Mutating a minibinder against MraZ

The target is the transcriptional regulator MraZ from Bacillota.

Target sequence: MLIGSYTHNVDAKGRIFIPAKWREDLGDTIIVTRGLMGDESRCLFAMSVESWKEYAARFSQLPITDASAQDIRRITFANACDCELDKQGRVLISSNLREFAGLENEATLIGVDNRVEIWSSKNWERKNALIAERCDKELERLARLGI

Starting binder sequence: SSEADRLLDEIDRLVDENASYDEIKRVQQKLLRAVKKASKAERIAAKNKAYKINDKVGRKYGDDSPMEELFDESGAKIQYMVDQ

Modelled complex:
């Protein structure tokens, strides 16, 4: 179970340290792709291979005739990258994914149970502020969906 | 002003002066001991300064050089201490 929040640097090559606490759960290969958000927020999802397989399987349930759902599936898979942890515990995030998420020098990594979300720290601050403004309704909605 | 900050300034100077691997390694070891004793705020400051030096080391010595590996290992240990 991935929990907590860490602020890490993005180095000149685009590498980010993965928190040591998460490395056993994530394994040596981490799948990184565009995050799917219900709004215009841009982040990355990072998952173990096992969690990626479960996440990916959910797309097989989408109707083939739903063009918007199929486009989201295409973008998710087309941008997915097998990222190997190096000996120091870093992953290289492709420039395409860094540009999508607006990653510059600093990222905030969020544990969300079975995935990591990688945010630019600037965008995370903005998202956090929006969540705080809508806290009661957002928590009620999420409870109806997942609990 | 912190011991970690002074040691990072010393390391930065040693890199500019083309000091030996062994001399830089000795100061890196002192840095890691200082960061271990430092406050959270001082650890974060050391992490950020170390990232700037590591970028220069990569340009100067090249990727996968013994010098870059030394700095990468130290950076990993500093990040671990920050994350605690």
């Amino acid at each position: 179970m991935l929990i907590g929040s860490y602020t890490h640097n993005v180095d000149a090559k685009g590498r980010i340290f993965i928190p040591a606490k998460w490395r056993e759960d994530l394994g040596d290969t981490i799948i990184v792709t565009r995050g799917l958000m219900g709004d215009e927020s841009r982040c990355l999802f990072a998952m173990s291979v096992e969690s990626w397989k479960e996440y990916a399987a959910r797309f097989s349930q989408l109707p083939i005739t739903d063009a918007s759902a199929q486009d989201i599936r295409r973008i998710t898979f087309a941008n997915a990258c097998d990222c190997e942890l190096d000996k120091q515990g870093r992953v290289l995030i492709s420039s395409n994914l860094r540009e999508f998420a607006g990653l510059e020098n600093e990222a905030t990594l969020i544990g969300v149970d079975n995935r990591v979300e990688i945010w630019s720290s600037k965008n995370w601050e903005r998202k956090n502020a929006l969540i705080a403004e809508r806290c009661d309704k957002e928590l009620e909605r999420l409870a109806r969906l997942g609990i | 002003s912190s011991e970690a900050d002074r040691l990072l300034d010393e390391i930065d100077r040693l890199v500019d002066e083309n000091a030996s691997y062994d001399e830089i390694k000795r100061v890196q070891q002192k840095l890691l001991r200082a960061v271990k004793k430092a406050s959270k705020a001082e650890r974060i400051a050391a992490k950020n300064k170390a990232y700037k030096i590591n970028d220069k080391v990569g340009r100067k010595y090249g990727d996968d050089s013994p010098m870059e590996e030394l700095f990468d290992e130290s950076g990993a240990k500093i990040q671990y201490m920050v994350d605690q």

All structures and effects described here come from computational prediction, and none has been confirmed by experiment.

Binder D83, in helix 4, lies against target Y6 and H8 and hydrogen bonds to H8. What does D83I do? The mutant scores far below the starting design. It has no reliable binding pose, so its contacts cannot be read. Isoleucine's side chain cannot hydrogen bond, which suggests that the polar link to the histidine matters.

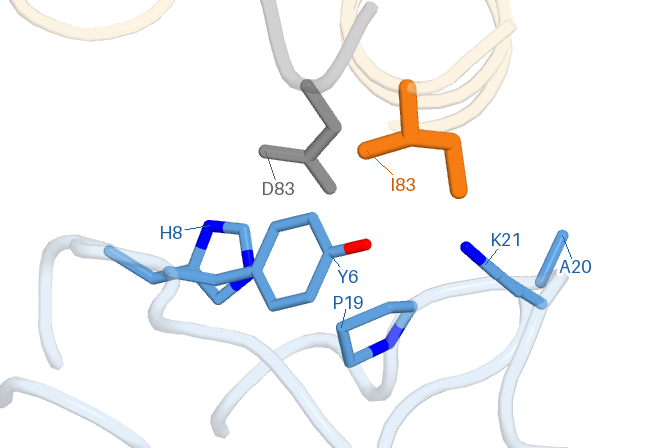
D83I is shown with the old side chain in gray, the new one in orange, and target Y6, H8, P19, A20 and K21 in blue. The close-ups each come from a single predicted structure, whose polar contacts are dashed; only those that persist from model to model count as bonds in the text.

How does D83E fare, keeping an acid beside target Y6 and H8? It is a far poorer predicted binder than the starting design, again without a dependable pose. Glutamate has the same charge but an extra methylene group, so the site probably depends on aspartate's reach as well as its chemistry.

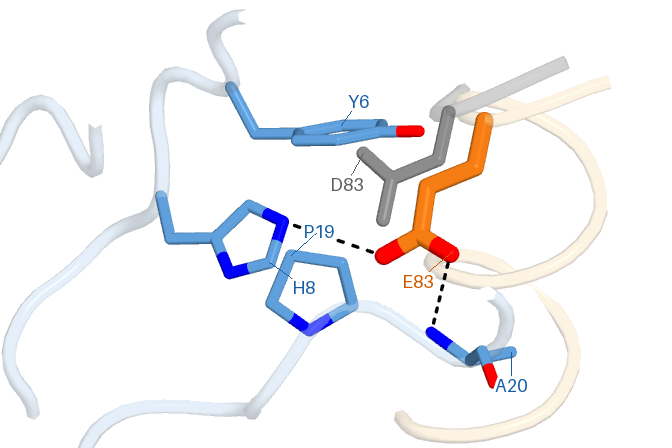
D83E is shown with target Y6, H8, P19 and A20.

Binder D63, in a loop, and E68, in helix 4, both form salt bridges with target K13. What follows from D63R+E68R? The pair is predicted to impair binding severely, and the binder cannot be placed with confidence. Arginines facing a lysine would plausibly be repelled, though neither mutation is tested alone.

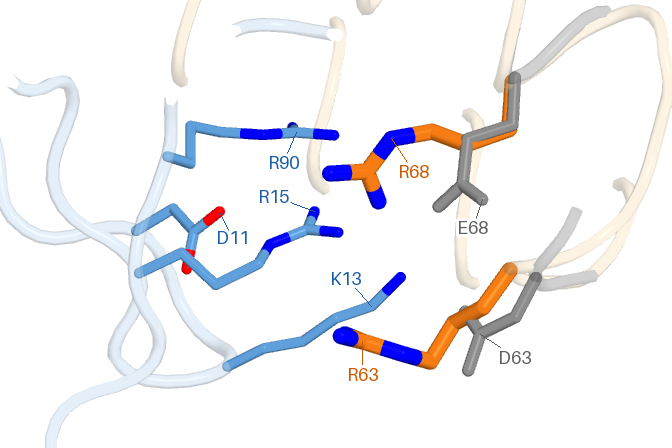
D63R+E68R is laid onto the starting pose near target D11, K13, R15 and R90.

What happens when D83Y puts an aromatic ring in place of the aspartate touching target Y6 and H8? The change is computed to be strongly unfavorable, and no trustworthy pose emerges. With hydrophobic, longer acidic and aromatic replacements all faring badly, the likely requirement is a short polar side chain positioned for the histidine.

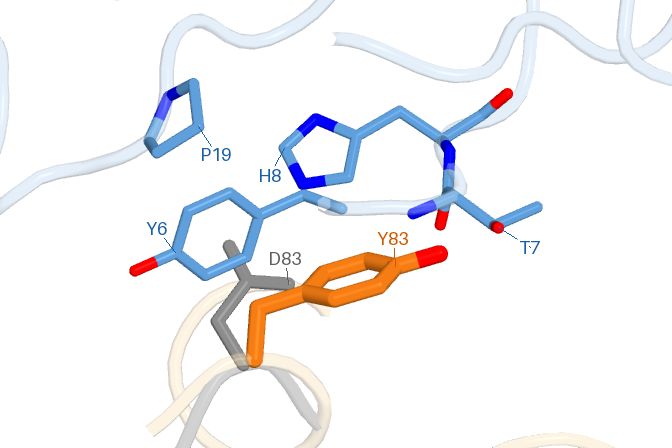
D83Y is laid onto the starting pose beside target Y6, T7, H8 and P19.

E68Q swaps the acid that pairs with target K13 for a neutral amide of similar size. How does it compare? It scores about level with the starting design, which remains the current lead. Binder Q68 makes no lasting contact with the target, so this salt bridge appears dispensable here, perhaps because binder D63 also pairs with that lysine.

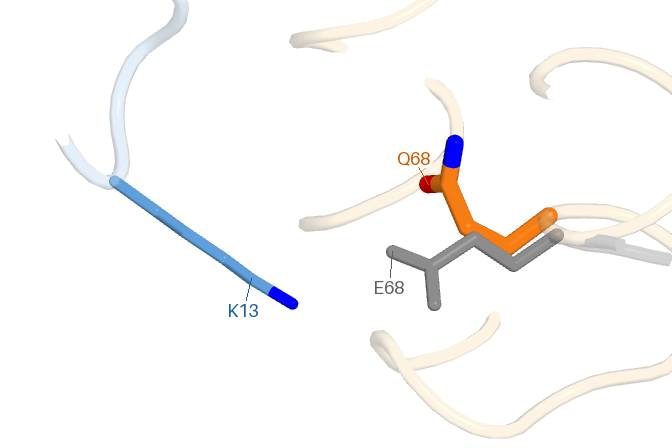
E68Q is shown with target K13.

Binder D63 pairs with target K13, and binder E69, in helix 4, with target K87. What is the effect of D63G+E69Q? The mutant scores below the current lead. Neither new residue keeps a stable contact, although binder A76 now touches target Q88. The lost salt bridges are a likely cause, and glycine may loosen the loop, but the effects cannot be separated.

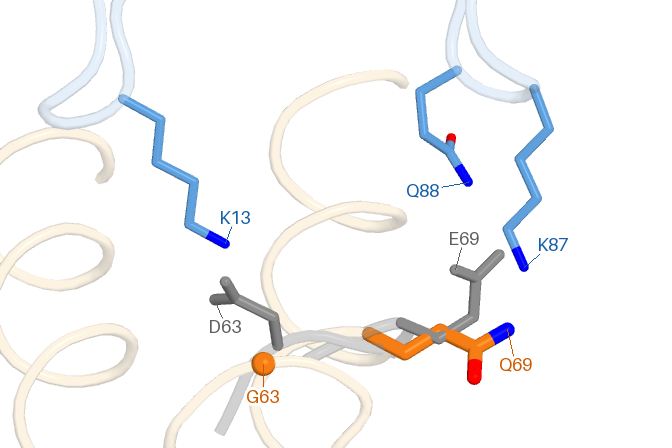
D63G+E69Q is shown with target K13, K87 and Q88.

Binder D72, in helix 4, rests against target Q88 and R90 and forms a salt bridge with R90. What does D72S do? It is predicted to improve binding, and the mutant becomes the current lead. S72 keeps only the contact with target Q88. Binder E68 leaves target K13 and pairs with target R15 and R90, while binder D55 meets target A12 and hydrogen bonds to its backbone, close to the like charge of target D11. The smaller, neutral serine may let the neighboring acids settle into a better arrangement.

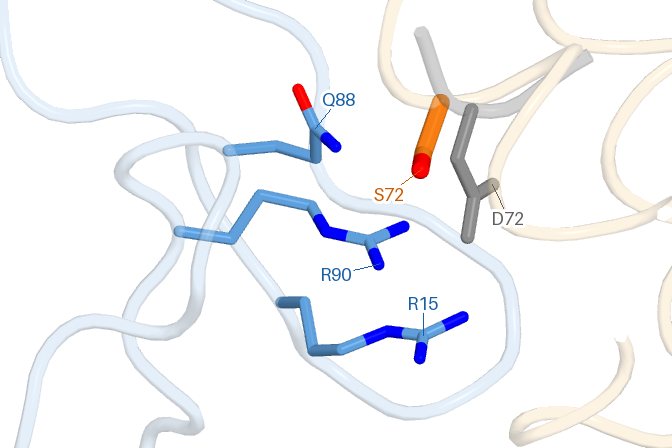
D72S is shown with target R15, Q88 and R90.

Binder D63 now forms salt bridges with target K13 and R15, and binder E68 with target R15 and R90. How does D63P+E68R fare? It scores far below the current lead and yields no reliable pose. Removing both acids and adding a positive charge probably suits this basic patch badly, and proline may also distort the loop.

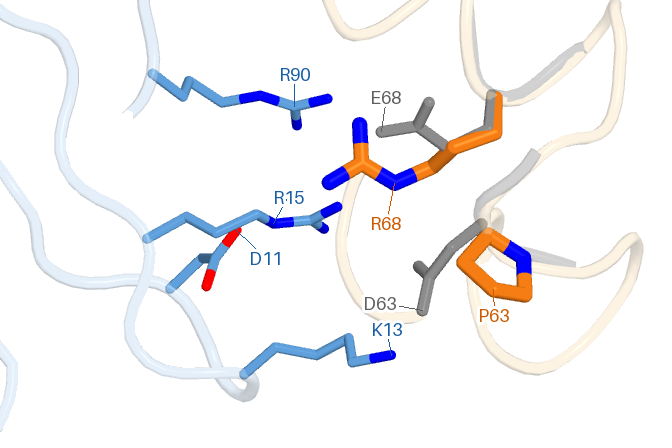
D63P+E68R is laid onto the current lead's pose near target D11, K13, R15 and R90.

What about E68Y+D83I, which replaces both the acid paired with target R15 and R90 and the one against target Y6 and H8? The combination is computed to be highly unfavorable, leaving the binder's placement uncertain. D83I alone was very damaging in the starting design and could account for this, so little can be inferred about the tyrosine.

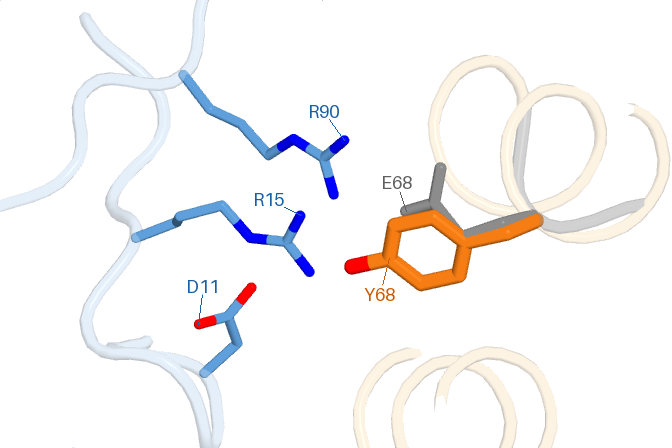
E68Y is laid onto the current lead's pose beside target D11, R15 and R90.

Binder N48, in helix 3, hydrogen bonds to target N9, while binder E68 pairs with target R15 and R90. What comes of N48S+E68T? The mutant is a poorer predicted binder. S48 has no consistent partner, T68 only grazes target A12, and the pose shifts. Binder K47 trades target N9 for the backbone of target T7, and binder Y51 loses target D11 and F17. Binder D63 and D64 gain contacts with target A12 and K13, respectively. The shorter side chains probably cannot reach the partners that held the earlier pose.

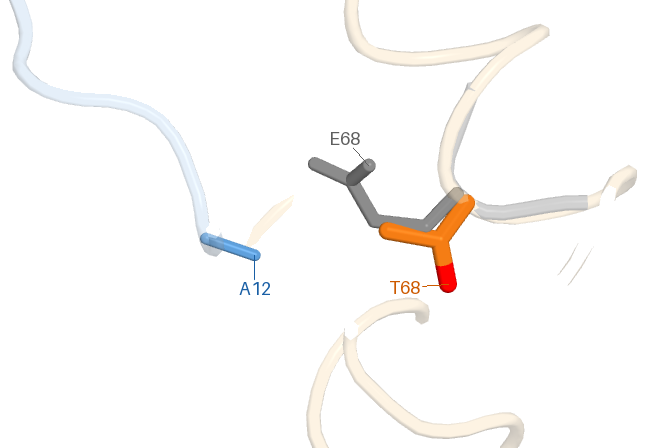
E68T is shown near target A12, with the earlier binder laid onto the new pose.

In helix 4, binder S72 touches target Q88 and binder A76 sits against target F17. What does S72D+A76E do? It is predicted to impair binding greatly, with no dependable pose. Because S72D simply restores the starting residue, which supported a defined interface, the loss of the pose points to A76E. Glutamate may be too large and polar to lie against the phenyl ring, especially with binder D72 a helical turn away.

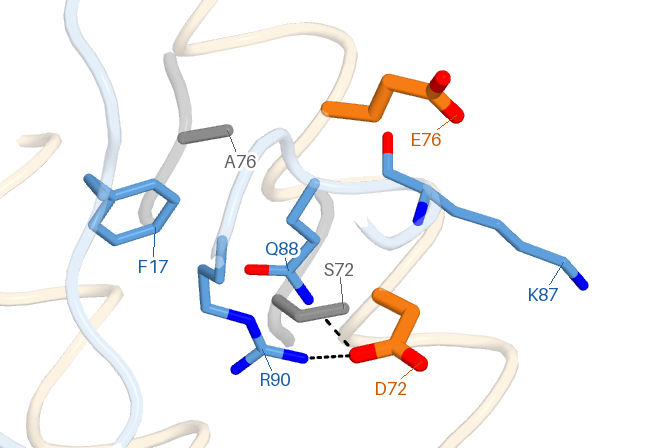
S72D+A76E is shown with target F17, K87, Q88 and R90.

Binder Y51, in helix 3, lies across target N9, D11 and F17. How does Y51N compare with the current lead? It scores far below it. N51 retains only the contact with target N9, suggesting that a small amide cannot cover the surface that the aromatic ring spans.

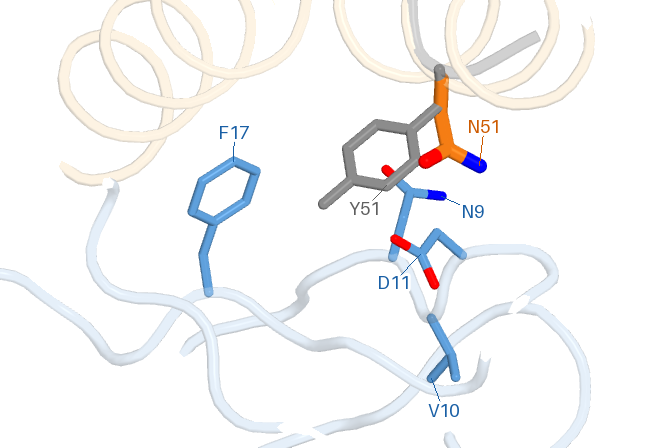
Y51N is shown with target N9, V10, D11 and F17.

What happens when N48K puts a long, positive side chain in place of the amide that hydrogen bonds to target N9? The result is a much poorer predicted binder. K48 loses the hydrogen bond and merely brushes target E106. Such a glancing approach to an acid apparently cannot replace a well-placed amide.

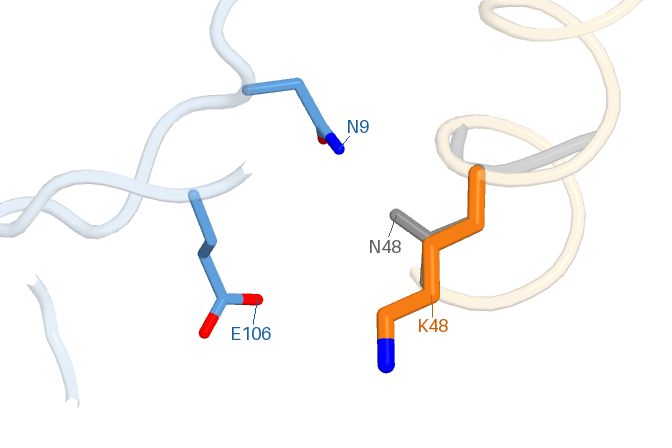
N48K is shown with target N9 and E106.

Binder D55, in helix 3, hydrogen bonds to the backbone of target A12 near target D11, and binder S72 touches target Q88. What is the effect of D55S+S72A? It is computed to be unfavorable. S55 holds no regular contact, and A72 only skims target F17, Q88 and R90. Binder Y51 gains a hydrogen bond to the backbone of target V10 but leaves target F17, and binder K47 and N48 lose their bonds to target N9. Helix 3 seems less well seated, though either mutation could be responsible.

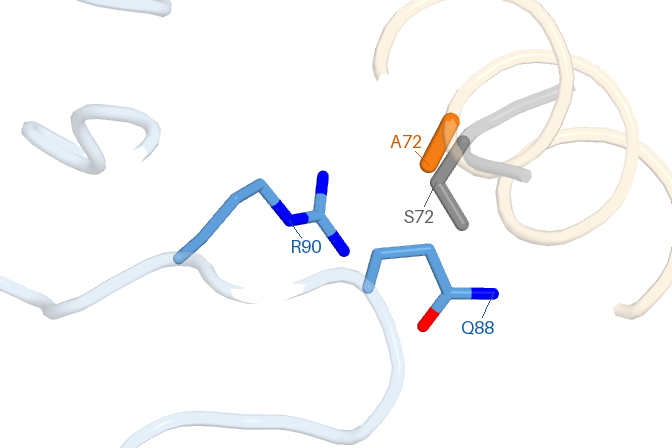
S72A is shown with target Q88 and R90.

Binder Y51 covers target N9, D11 and F17, and binder D83 meets target Y6 and H8. How does Y51E+D83N fare? The mutant scores far below the current lead and cannot be placed reliably. Glutamate removes the ring and may repel target D11, while asparagine removes the charge beside target H8. Their separate costs are unknown.

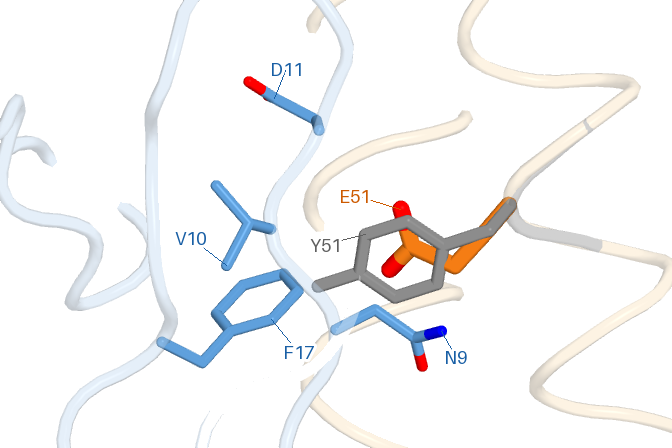
Y51E is laid onto the current lead's pose beside target N9, V10, D11 and F17.

Binder K47, in helix 3, hydrogen bonds to target N9, and binder D55 holds the backbone of target A12 near target D11. What does K47M+D55N do? The mutant is a better predicted binder and becomes the current lead, with D72S retained. M47 lies against target F17, and N55 keeps both the packing and the backbone hydrogen bond at target A12. Binder Y51 leaves target F17 and hydrogen bonds to target N105. Methionine plausibly gives the phenyl ring a nonpolar partner, while asparagine would relieve repulsion from target D11, but neither can be credited alone.

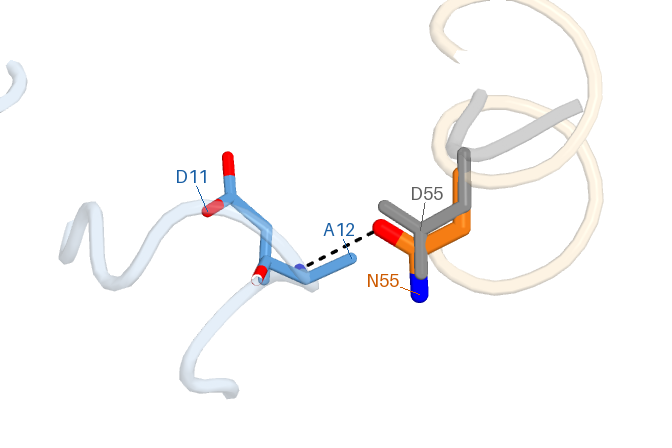
D55N is shown with target D11 and A12.

With binder Y51 now resting on target N9 and D11 and hydrogen bonding to target N105, what does Y51N do in this background? It is predicted to impair binding severely. Once again, N51 touches only target N9. Tyrosine's size and reach appear to matter even when binder M47 covers target F17.

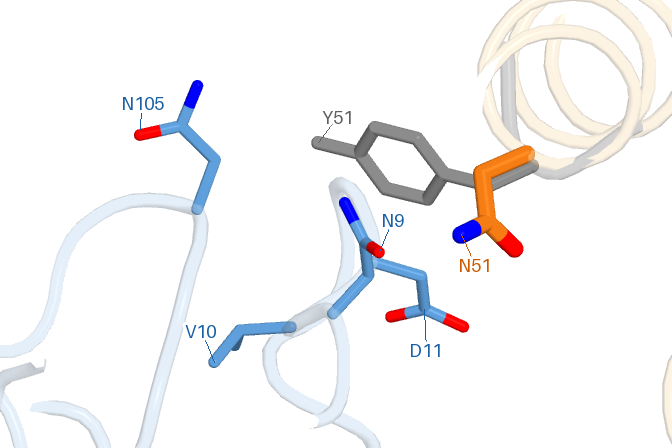
Y51N is shown with target N9, V10, D11 and N105.

E68D keeps the charge that pairs with target R15 and R90 on a shorter side chain. How does it compare? It scores below the current lead. D68 makes no persistent contact, and binder D63 also loses its salt bridge to target R15. Glutamate's length is probably needed to reach the arginines. E68Q was tolerated in the starting design, but there the position paired with target K13 instead.

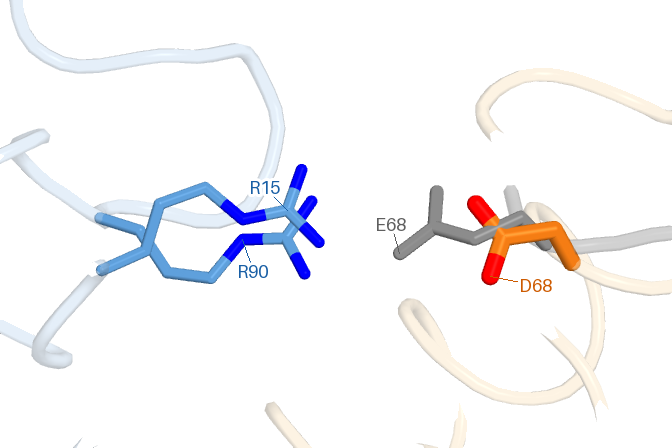
E68D is shown with target R15 and R90.

Binder N48 still hydrogen bonds to target N9. What is the effect of N48K now that its neighbor is M47? The mutation is computed to be unfavorable. K48 makes only faint contact with target N9 and E106, and binder Y51 loses its hydrogen bond to target N105. In both backgrounds, lysine seems unable to reproduce asparagine's hydrogen-bonding geometry.

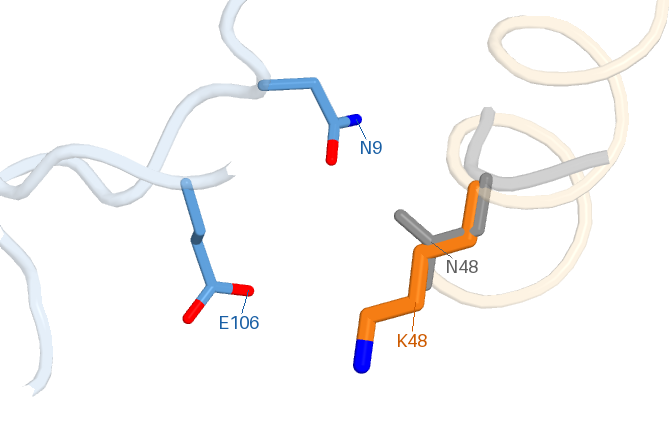
N48K is shown beside target N9 and E106.

The best design overall is K47M+D55N+D72S, which scores far above the starting design and has a confidently predicted interface.

Final binder sequence: SSEADRLLDEIDRLVDENASYDEIKRVQQKLLRAVKKASKAERIAAMNKAYKINNKVGRKYGDDSPMEELFSESGAKIQYMVDQ

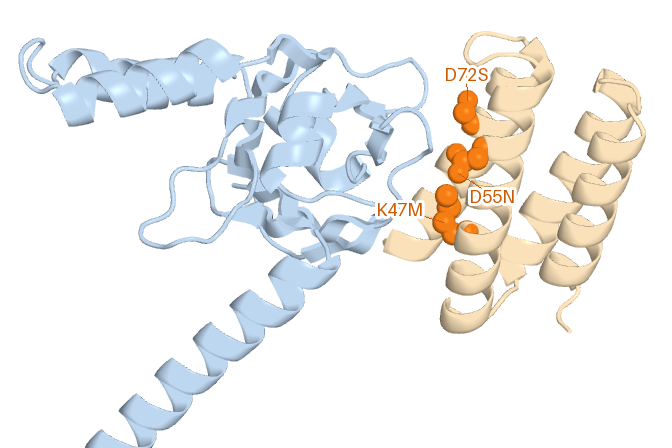
The final complex is shown with the target in pale blue, the binder in pale orange, and the side chains that differ from the start as orange spheres.

On binder helix 3, the predictions favor asparagine at 48 to hydrogen bond with target N9, and tyrosine at 51 to span target N9 and D11 and reach N105. They also favor, as a pair, nonpolar methionine at 47 against target F17 and a neutral amide at 55 for the backbone of target A12. On helix 4, they favor aspartate at 83 against target Y6 and H8, a small alanine at 76 beside target F17, and serine over aspartate at 72. Binder Q79 contacts target H8 and F17, and binder Y80 contacts target A20, but neither is tested by mutation.

The target's basic residues appear best met by acids: binder D63 at target K13 and R15, a full-length glutamate at 68 for target R15 and R90, and binder E69 at target K87. The predictions disfavor positive charges facing this patch, lysine at 48, loss of the ring at 51, glutamate at 76, and longer or hydrophobic replacements at 83. Not every salt bridge is worth keeping, however, since giving up the one at binder position 72 improves predicted binding.